Interviewer: The target is the DUF3805 domain-containing protein from Aquisphaera giovannonii.

Target sequence: MATLFGGTHWRVRLPAGWRGEHDDTCATVAADSGVGALQFSSARKEGRPVTDDDLRDFAAEHVEAGARLAEVSLGDFTGYHLHFGTEDASWRNWYLRRGSVALFVAYNCEPSQRGVEVREIRTILASLASDEPAA

Starting nanobody, with residues counted straight along the chain: QVQLQESGGGLVQAGGSLRLSCAASGSDLTNKIVTWYRQAPGKQREWVATMLRSGSLMYASSVEGRFTLSRDNAKNTVYLQMNSLKPEDTAVYYCNLYGRGSNYWGQGTQVTVSS

Predicted structure:
Amino acid sequence: MATLFGGTHWRVRLPAGWRGEHDDTCATVAADSGVGALQFSSARKEGRPVTDDDLRDFAAEHVEAGARLAEVSLGDFTGYHLHFGTEDASWRNWYLRRGSVALFVAYNCEPSQRGVEVREIRTILASLASDEPAA
Amino acid sequence: QVQLQESGGGLVQAGGSLRLSCAASGSDLTNKIVTWYRQAPGKQREWVATMLRSGSLMYASSVEGRFTLSRDNAKNTVYLQMNSLKPEDTAVYYCNLYGRGSNYWGQGTQVTVSS
Repeated sequence: MATLFGGTHWRVRLPAGWRGEHDDTCATVAADSGVGALQFSSARKEGRPVTDDDLRDFAAEHVEAGARLAEVSLGDFTGYHLHFGTEDASWRNWYLRRGSVALFVAYNCEPSQRGVEVREIRTILASLASDEPAA
Repeated sequence: QVQLQESGGGLVQAGGSLRLSCAASGSDLTNKIVTWYRQAPGKQREWVATMLRSGSLMYASSVEGRFTLSRDNAKNTVYLQMNSLKPEDTAVYYCNLYGRGSNYWGQGTQVTVSS
């Protein structure tokens, strides 16, 4: 059975063997197997809907370093996705919006394990939902 | 050479307020993204609030309604007004200036919120 987990402005369904934890600043989701971790941070833009240009600004550092930015729709959210590596980790980032809400999602794992949880992550993120009105 | 100087940190009781400043020299803030991050001991650096290139303001949900960004162009300074402070807000706060060809960090200012 999938478990509902979320934070301010967003929620996902977690498959069996996956758990979410809040600290006071962000939400972290990981499998019991301990391969990698998803981190979620939500934000609100004052007075106006979040735009694609806003999301591209958040992604700009990685794009300027050579990461390829791809459009994505995940449940109630739309935006961009990229991936990159560092010496210590494989990273996947999502820059998502719905109305005035932005949702930043990051996944990291050891470089040798970069593909291990891709299906599960995709399933979790496809379940993204929000009560925020569309723009 | 670009330098960022954060100031305004200190010790405050829960429920109190502080105003942080990020003063830039060697570059103006035009067409730059100005971001506040914070880092508590033993934790990863956390995004807090951003002034986008357009001047639009964006806040992490953890500080929404409590923190406010503003800018004084004459002083080349961005401010973070922090109200209704909680012990969870305890951290070193860093200012970041980002733009094409620019990625600069200040040294940080300590904020400590006692219960």

All structures and binding effects discussed here are computed, not measured, so whether any design really binds is unknown. The first variant is I33V, in CDR1. What does trimming that side chain do?

Designer: Predicted binding is reduced. In the starting design, the binder's Ile33 packs on the target's Asp57, and Val33 still does. The listed contact therefore survives, and the contacts alone don't explain the drop. Valine is slightly smaller, so it probably fills the space a little less well. The starting design remains the running best.

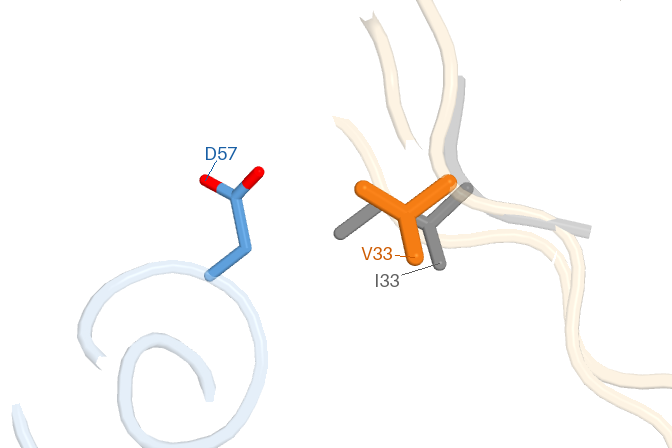
I33V in close-up, with the old side chain in gray, the new one in orange and the target's Asp57 in blue. Dashes in these pictures mark polar contacts in a single prediction; the description keeps to bonds found in a majority of the models.

Interviewer: Next is Y98S, in CDR3, which replaces a large aromatic side chain with a very small polar one. How does it fare?

Designer: This swap also leaves predicted binding reduced. Tyr98 packs on the target's Ala60 and Glu61, and its side chain hydrogen-bonds to Glu64 and to the backbone of Glu61. Ser98 keeps no steady contact with the target. The binder's Gly101 gains a backbone hydrogen bond to Glu64, but Met58 loses its packing on Val50, and Tyr59 loses both its backbone pairing with Arg44 and its packing on the target's Glu46. Serine is probably too small to replace what tyrosine does here. The starting design stays in place.

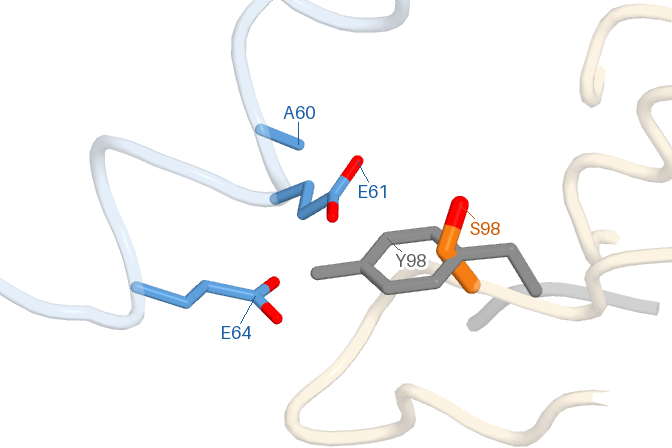
Y98S in close-up, with the target's Ala60, Glu61 and Glu64.

Interviewer: L52Y puts an aromatic ring in CDR2 where there was a leucine. Does the target take it?

Designer: Not according to the model: predicted binding is strongly reduced. Leu52 packs on the target's Asp54 and Phe58. With Tyr52, the prediction doesn't settle on a reliable pose, so there are no new contacts to interpret. My inference is that tyrosine is too bulky for a spot that holds leucine. The running best is unchanged.

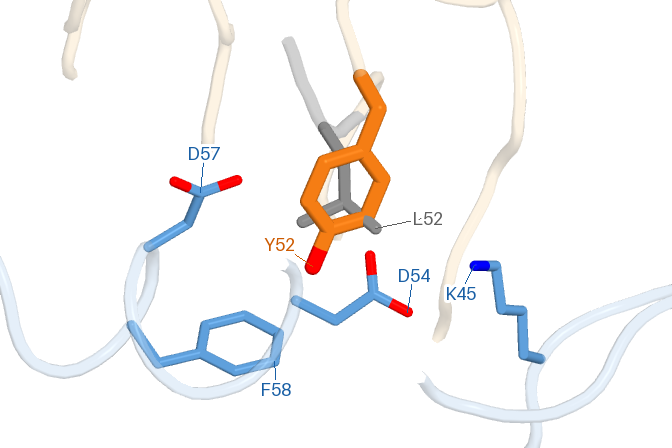
L52Y in close-up, with the target's Lys45, Asp54, Asp57 and Phe58.

Interviewer: Now three swaps together: I33T+M58G+Y59E, one in CDR1 and two in CDR2. What happens?

Designer: Predicted binding falls sharply, and again the pose can't be trusted. Before the change, Ile33 packs on Asp57. Met58 packs on the target's Ala43, Lys45, Val50, Phe58 and Ala102, while Tyr59 pairs backbone to backbone with Arg44 and packs on the target's Glu46. Glycine has no side chain to cover the surface Met58 covers, which may contribute, but the three swaps can't be separated. The starting design carries on.

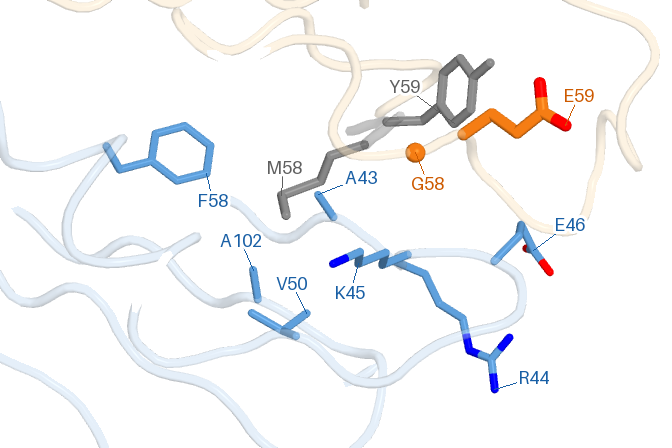
M58G and Y59E in close-up, with the target's Ala43, Arg44, Lys45, Glu46, Val50, Phe58 and Ala102.

Interviewer: M58D tests position 58 alone, trading methionine for a negative charge. What is the result?

Designer: Predicted binding is strongly reduced. The methionine lies against a largely greasy patch: the target's Ala43, Val50, Phe58 and Ala102, with Lys45 alongside. No dependable pose comes back for Asp58. The nearby lysine might seem to invite a negative charge, but a short, charged side chain is probably a poor substitute for greasy packing. The running best doesn't move.

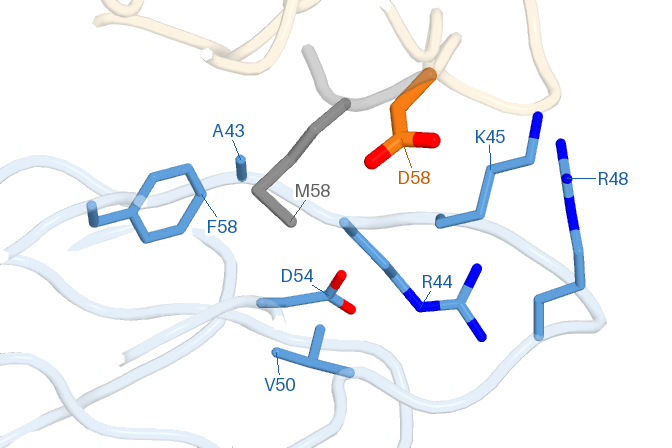
M58D in close-up, with the target's Ala43, Arg44, Lys45, Arg48, Val50, Asp54 and Phe58.

Interviewer: K32N is in CDR1 and exchanges a long, positively charged side chain for a shorter, neutral one. Where does that lead?

Designer: Predicted binding is improved, so K32N is carried forward as the new running best. Neither Lys32 nor Asn32 makes steady contact with the target. The differences lie elsewhere: Leu52 now also packs on Asp57, the backbone of Arg53 hydrogen-bonds to Asp57, and Tyr98 adds packing on Glu64 while losing its hydrogen bond to the backbone of Glu61. How a residue without contacts of its own brings this about isn't clear from the model.

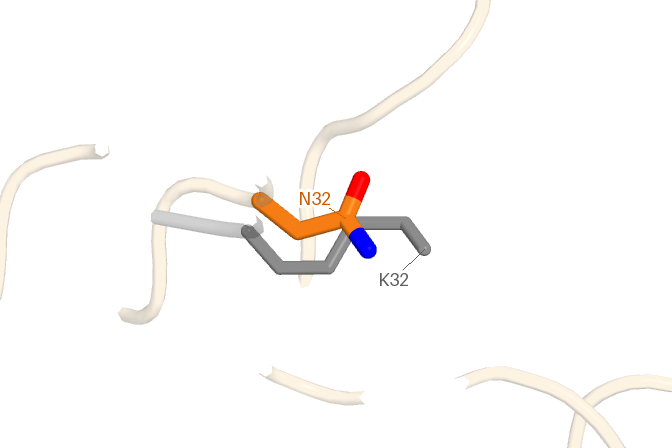
K32N in close-up, where no target residue is close enough to be drawn.

Interviewer: With K32N in place, the next variant is N103F, in CDR3. What does a large aromatic do there?

Designer: It leaves predicted binding strongly reduced. Asn103 hydrogen-bonds to the target's Glu61; Phe103 packs on Ala60 and Glu61 instead. Meanwhile, Leu52 gives up Asp57 and the target's Phe58 for Lys45, and Arg53 loses its backbone hydrogen bond to Asp57. Phenylalanine can't replace the polar contact, and its bulk may be what disturbs the neighboring contacts. The K32N design remains the running best.

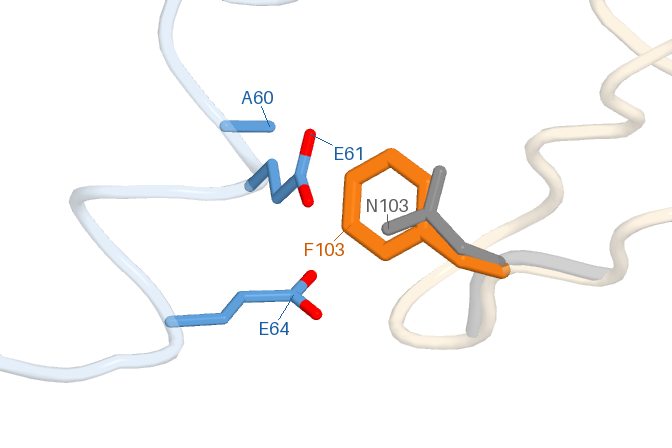
N103F in close-up, with the old binder laid onto the new pose and the target's Ala60, Glu61 and Glu64.

Interviewer: L52M+S56Q+Y98L changes two CDR2 positions and one in CDR3. How does the combination do?

Designer: Predicted binding is much reduced, with no pose firm enough to read. In the running best, Leu52 packs on Asp54, Asp57 and the target's Phe58, Ser56 only grazes Lys45 and Asp54, and Tyr98 packs on Ala60, Glu61 and Glu64 while hydrogen-bonding to Glu64. Leucine at 98 can't make that hydrogen bond, a likely part of the cost, though the share of each swap is unknown. Nothing is carried forward.

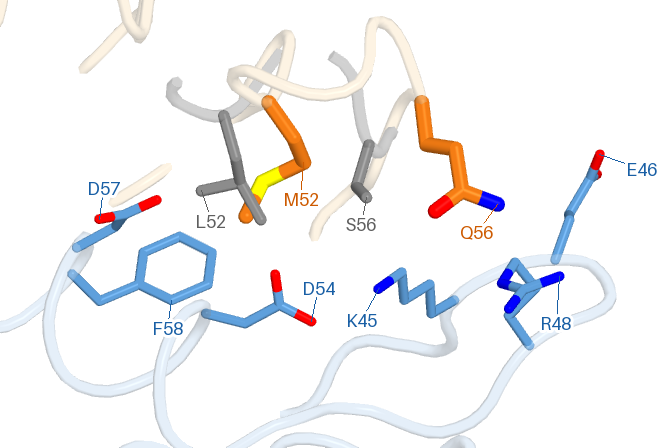
L52M and S56Q in close-up, with the target's Lys45, Glu46, Arg48, Asp54, Asp57 and Phe58.

Interviewer: S56Q returns in S56Q+Y59W+N103R, with a larger aromatic at 59 and a positive charge at 103. Does this set help?

Designer: No, predicted binding drops a long way, and the modelled pose is unreliable. Ser56 has only a glancing contact to lose, Tyr59 pairs with Arg44 through the backbone, and Asn103 hydrogen-bonds to Glu61. A positive charge near Glu61 sounds reasonable on paper, yet the set fails. All three new side chains are larger than the old ones, so crowding is possible, but the contacts don't show which swap matters. The running best holds.

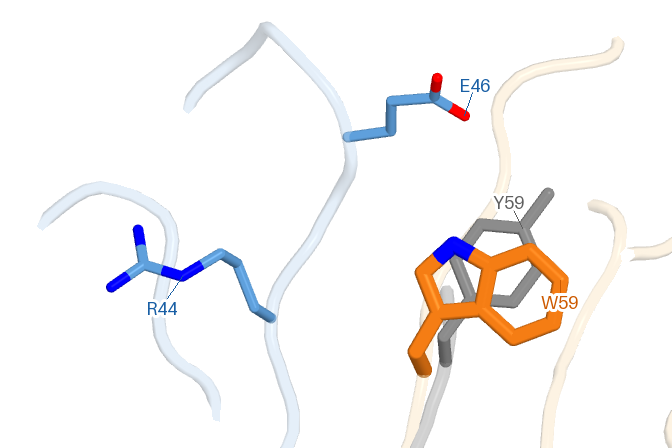
Y59W in close-up, with the target's Arg44 and Glu46.

Interviewer: L57I+Y98F+N103V looks gentler, since each new side chain is close in size to the old one. What does the model say?

Designer: Predicted binding is still strongly reduced. Leu57 pairs backbone to backbone with the target's Glu46 and packs on it; Ile57 only skims Arg44, Lys45 and Glu46. Phe98 keeps tyrosine's packing on Ala60, Glu61 and Glu64 but loses the hydrogen bond to Glu64. Val103 packs on Glu61 without the hydrogen bond Asn103 makes, and Arg53 no longer packs on Asp57. Losing polar contacts to the glutamates probably hurts, although the three swaps can't be told apart. The K32N design stays.

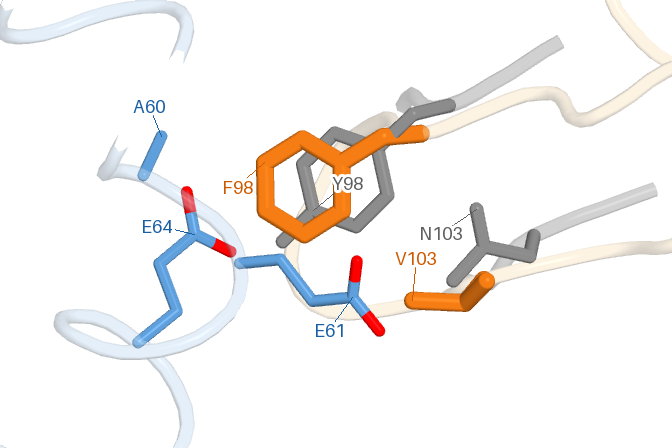
Y98F and N103V in close-up, with the target's Ala60, Glu61 and Glu64.

Interviewer: L52R puts a positive charge in CDR2, at a position already tried with other side chains. Is charge the answer there?

Designer: It doesn't appear to be: predicted binding is strongly reduced. Leu52 sits against two aspartates, Asp54 and Asp57, but also against the target's Phe58. The prediction offers no trustworthy pose for Arg52. Arginine is long and charged, so it probably can't replace leucine's compact, greasy fit, even with acidic residues nearby. The running best is kept.

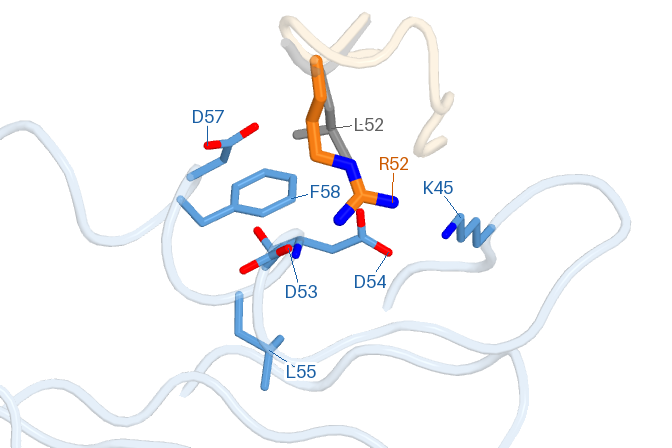
L52R in close-up, with the variant laid onto the earlier design's pose and the target's Asp53, Asp54, Leu55, Asp57, Phe58 and Lys45.

Interviewer: Its neighbor is next: R53G, which removes a whole charged side chain from CDR2. What follows?

Designer: Predicted binding is strongly reduced. Arg53 forms a salt bridge with Asp57, packs on it, and hydrogen-bonds to it through its backbone. With Gly53 the pose is no longer dependable. Glycine can't form a salt bridge, and losing that pairing of opposite charges is the likeliest cause. Arg53 stays in the running best.

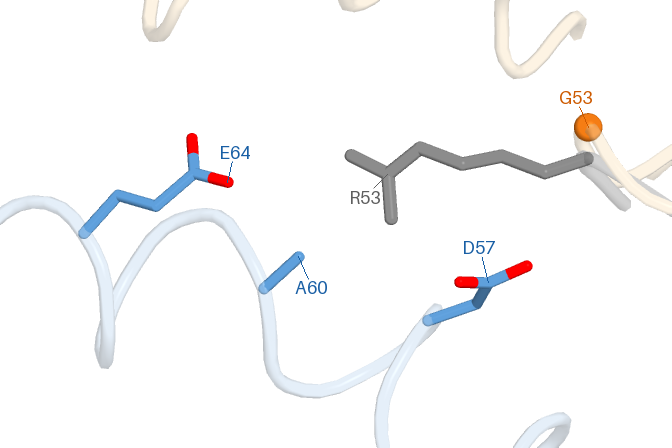
R53G in close-up, with the variant laid onto the earlier design's pose and the target's Asp57, Ala60 and Glu64.

Interviewer: I33D+T50W+L52Y spans CDR1 and CDR2, bringing in one negative charge and two aromatics. How does it turn out?

Designer: Predicted binding is much reduced. Asp33 now sits near the target's Asp57, like charge beside like charge. Trp50 packs on Asp57 as well as the Phe58 that Thr50 already touches. Tyr52 packs on Lys45 and Asp54 and hydrogen-bonds to Asp54, but gives up Asp57 and Phe58. Elsewhere, Gln44 packs on the target's Trp91 and Tyr98 reaches Asp57, while Arg53 loses every contact with Asp57, salt bridge included. That loss probably outweighs the gains, though no single swap can be blamed. The running best is unaltered.

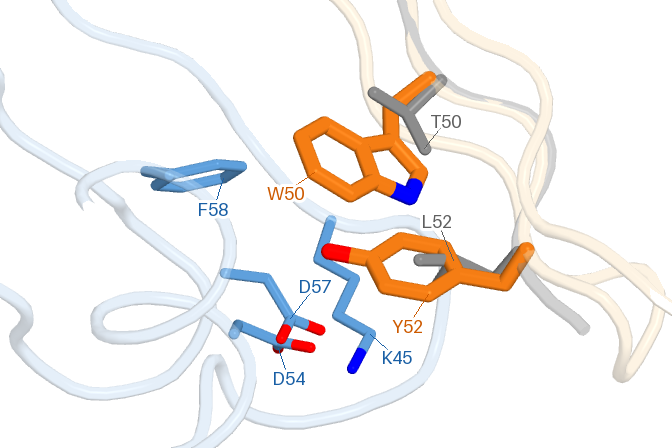
L52Y and T50W in close-up, with the old binder laid onto the new pose and the target's Lys45, Asp54, Asp57 and Phe58.

Interviewer: M58F goes back to position 58 in CDR2, this time with an aromatic side chain. What does it do?

Designer: Predicted binding is greatly improved, and M58F joins K32N in the new running best. Met58 packs on the target's Lys45, Val50 and Phe58 in the K32N design; Phe58 of the binder packs on those three plus Ala43, Asp54 and Ala102. There are losses too: Trp47 no longer packs on the target's Phe58, and Ser61 loses two hydrogen bonds involving the backbone of Ser42. The flat, greasy ring probably covers this patch better than methionine does.

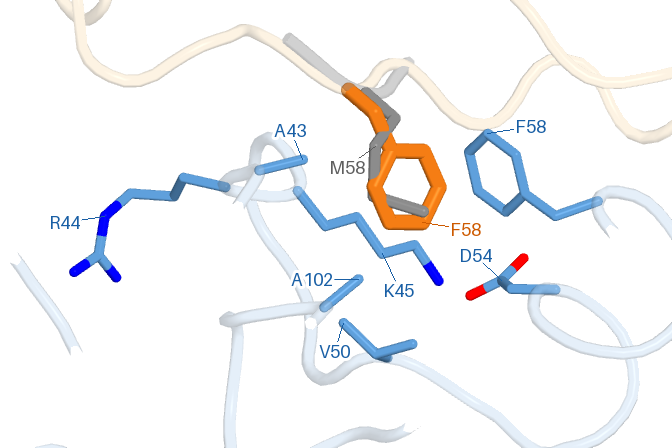
M58F in close-up, with the target's Ala43, Arg44, Lys45, Val50, Asp54, Phe58 and Ala102.

Interviewer: If one aromatic goes in at 58, what about a larger one? The variant is F58W.

Designer: Predicted binding is strongly reduced. Trp58 keeps most of the packing, on Lys45, Val50, Asp54, Phe58 and Ala102, but loses Ala43, and Arg53 loses its backbone hydrogen bond to Asp57. Tryptophan is probably too large for this spot. Phenylalanine stays in the running best.

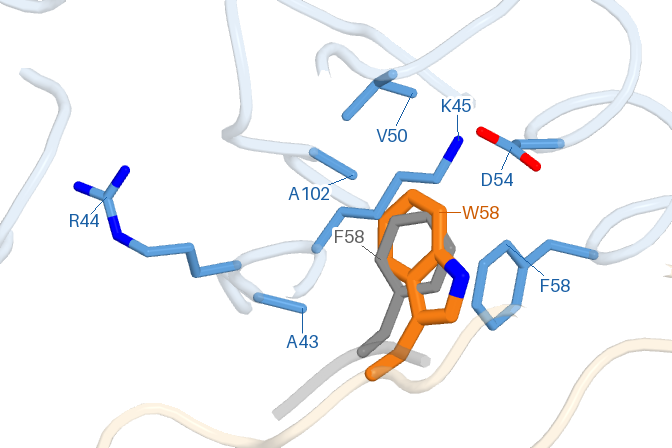
F58W in close-up, with the target's Ala43, Arg44, Lys45, Val50, Asp54, Phe58 and Ala102.

Interviewer: And F58E, which gives the same position a longer acidic side chain than the aspartate tried earlier?

Designer: Predicted binding is again strongly reduced, and the model can't place the complex with confidence. The binder's Phe58 has broad packing to lose, and a charged glutamate probably can't supply it, whatever Lys45 might offer. The running best still carries K32N and M58F.

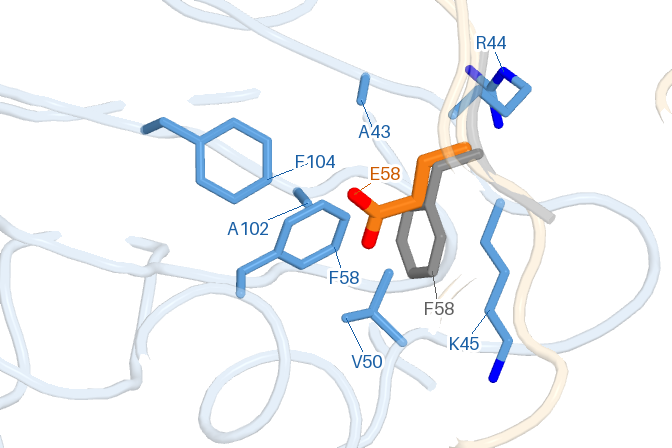
F58E in close-up, with the variant laid onto the earlier design's pose and the target's Ala43, Arg44, Lys45, Val50, Phe58, Ala102 and Phe104.

Interviewer: N31G+L57K+G99A changes one residue in each CDR. What comes of it?

Designer: Predicted binding is improved, and all three swaps are carried forward. Positions 31 and 99 make no steady contact with the target before or after. Lys57 keeps leucine's backbone pairing with the target's Glu46 and its packing there, and adds a salt bridge. That attraction between opposite charges is a plausible source of the gain, but the swaps were not tested apart, so the credit remains shared.

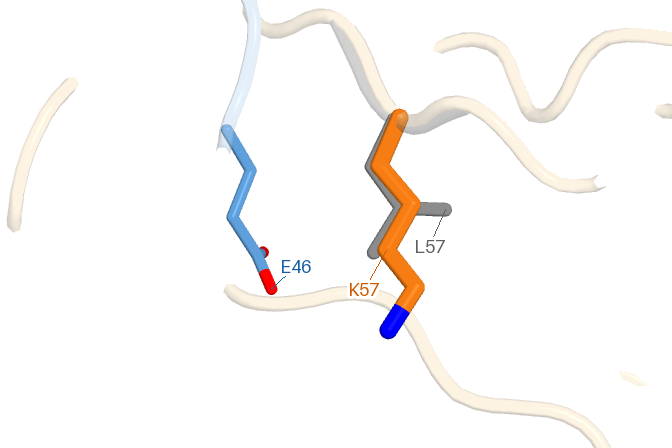
L57K in close-up, with the target's Glu46.

Interviewer: Which design is the overall best, then?

Designer: It is this running best, with N31G, K32N, L57K, M58F and G99A together. Its predicted binding is greatly improved over the starting design, and its modelled interface is confident.

Final design: QVQLQESGGGLVQAGGSLRLSCAASGSDLTGNIVTWYRQAPGKQREWVATMLRSGSKFYASSVEGRFTLSRDNAKNTVYLQMNSLKPEDTAVYYCNLYARGSNYWGQGTQVTVSS

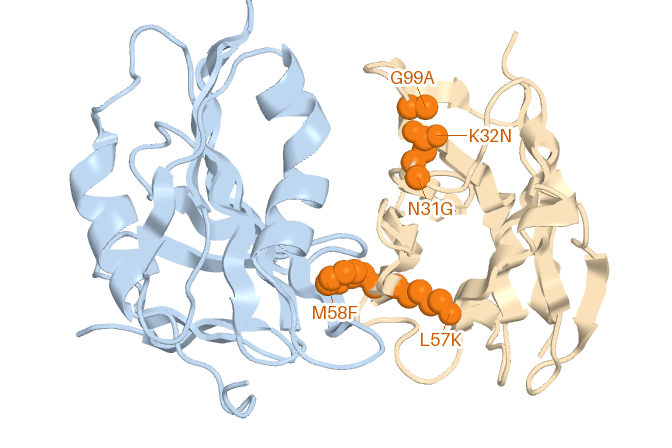
The whole final complex, with the target in pale blue, the binder in pale orange and the side chains that differ from the start as orange spheres.

Interviewer: What does this target want from a binder?

Designer: The predictions favor a greasy center with well-placed polar contacts around it. Position 58 wants phenylalanine, which packs on the target's Ala43, Lys45, Val50, Asp54, Phe58 and Ala102. Methionine is weaker in the model, tryptophan seems too big, and the acidic side chains fare badly. Position 52 favors leucine against Asp54, Asp57 and Phe58; tyrosine and arginine each fail alone, and methionine fails only as part of a set.

Around that center, the target's acidic residues reward the right partners. Arg53 should stay, for its salt bridge with Asp57. Tyr98 combines packing on Ala60, Glu61 and Glu64 with a hydrogen bond to Glu64; serine is worse, and the sets with leucine or phenylalanine there also lose. Asn103 suits Glu61 better than phenylalanine does, while valine and arginine were tried only in combinations. Lys57 looks well matched to the target's Glu46, with its benefit still unproven on its own.

Ile33 is modestly placed on Asp57, and even valine costs something. An acidic residue there would face like charge, though aspartate was tested only alongside other swaps. Tyr59 is best left alone for now, since both sets that change it fail. K32N is a reminder that a residue with no contact of its own can still shift the prediction. What to avoid, above all, is putting charge or excess bulk into the greasy center, or giving up the polar contacts at its edge.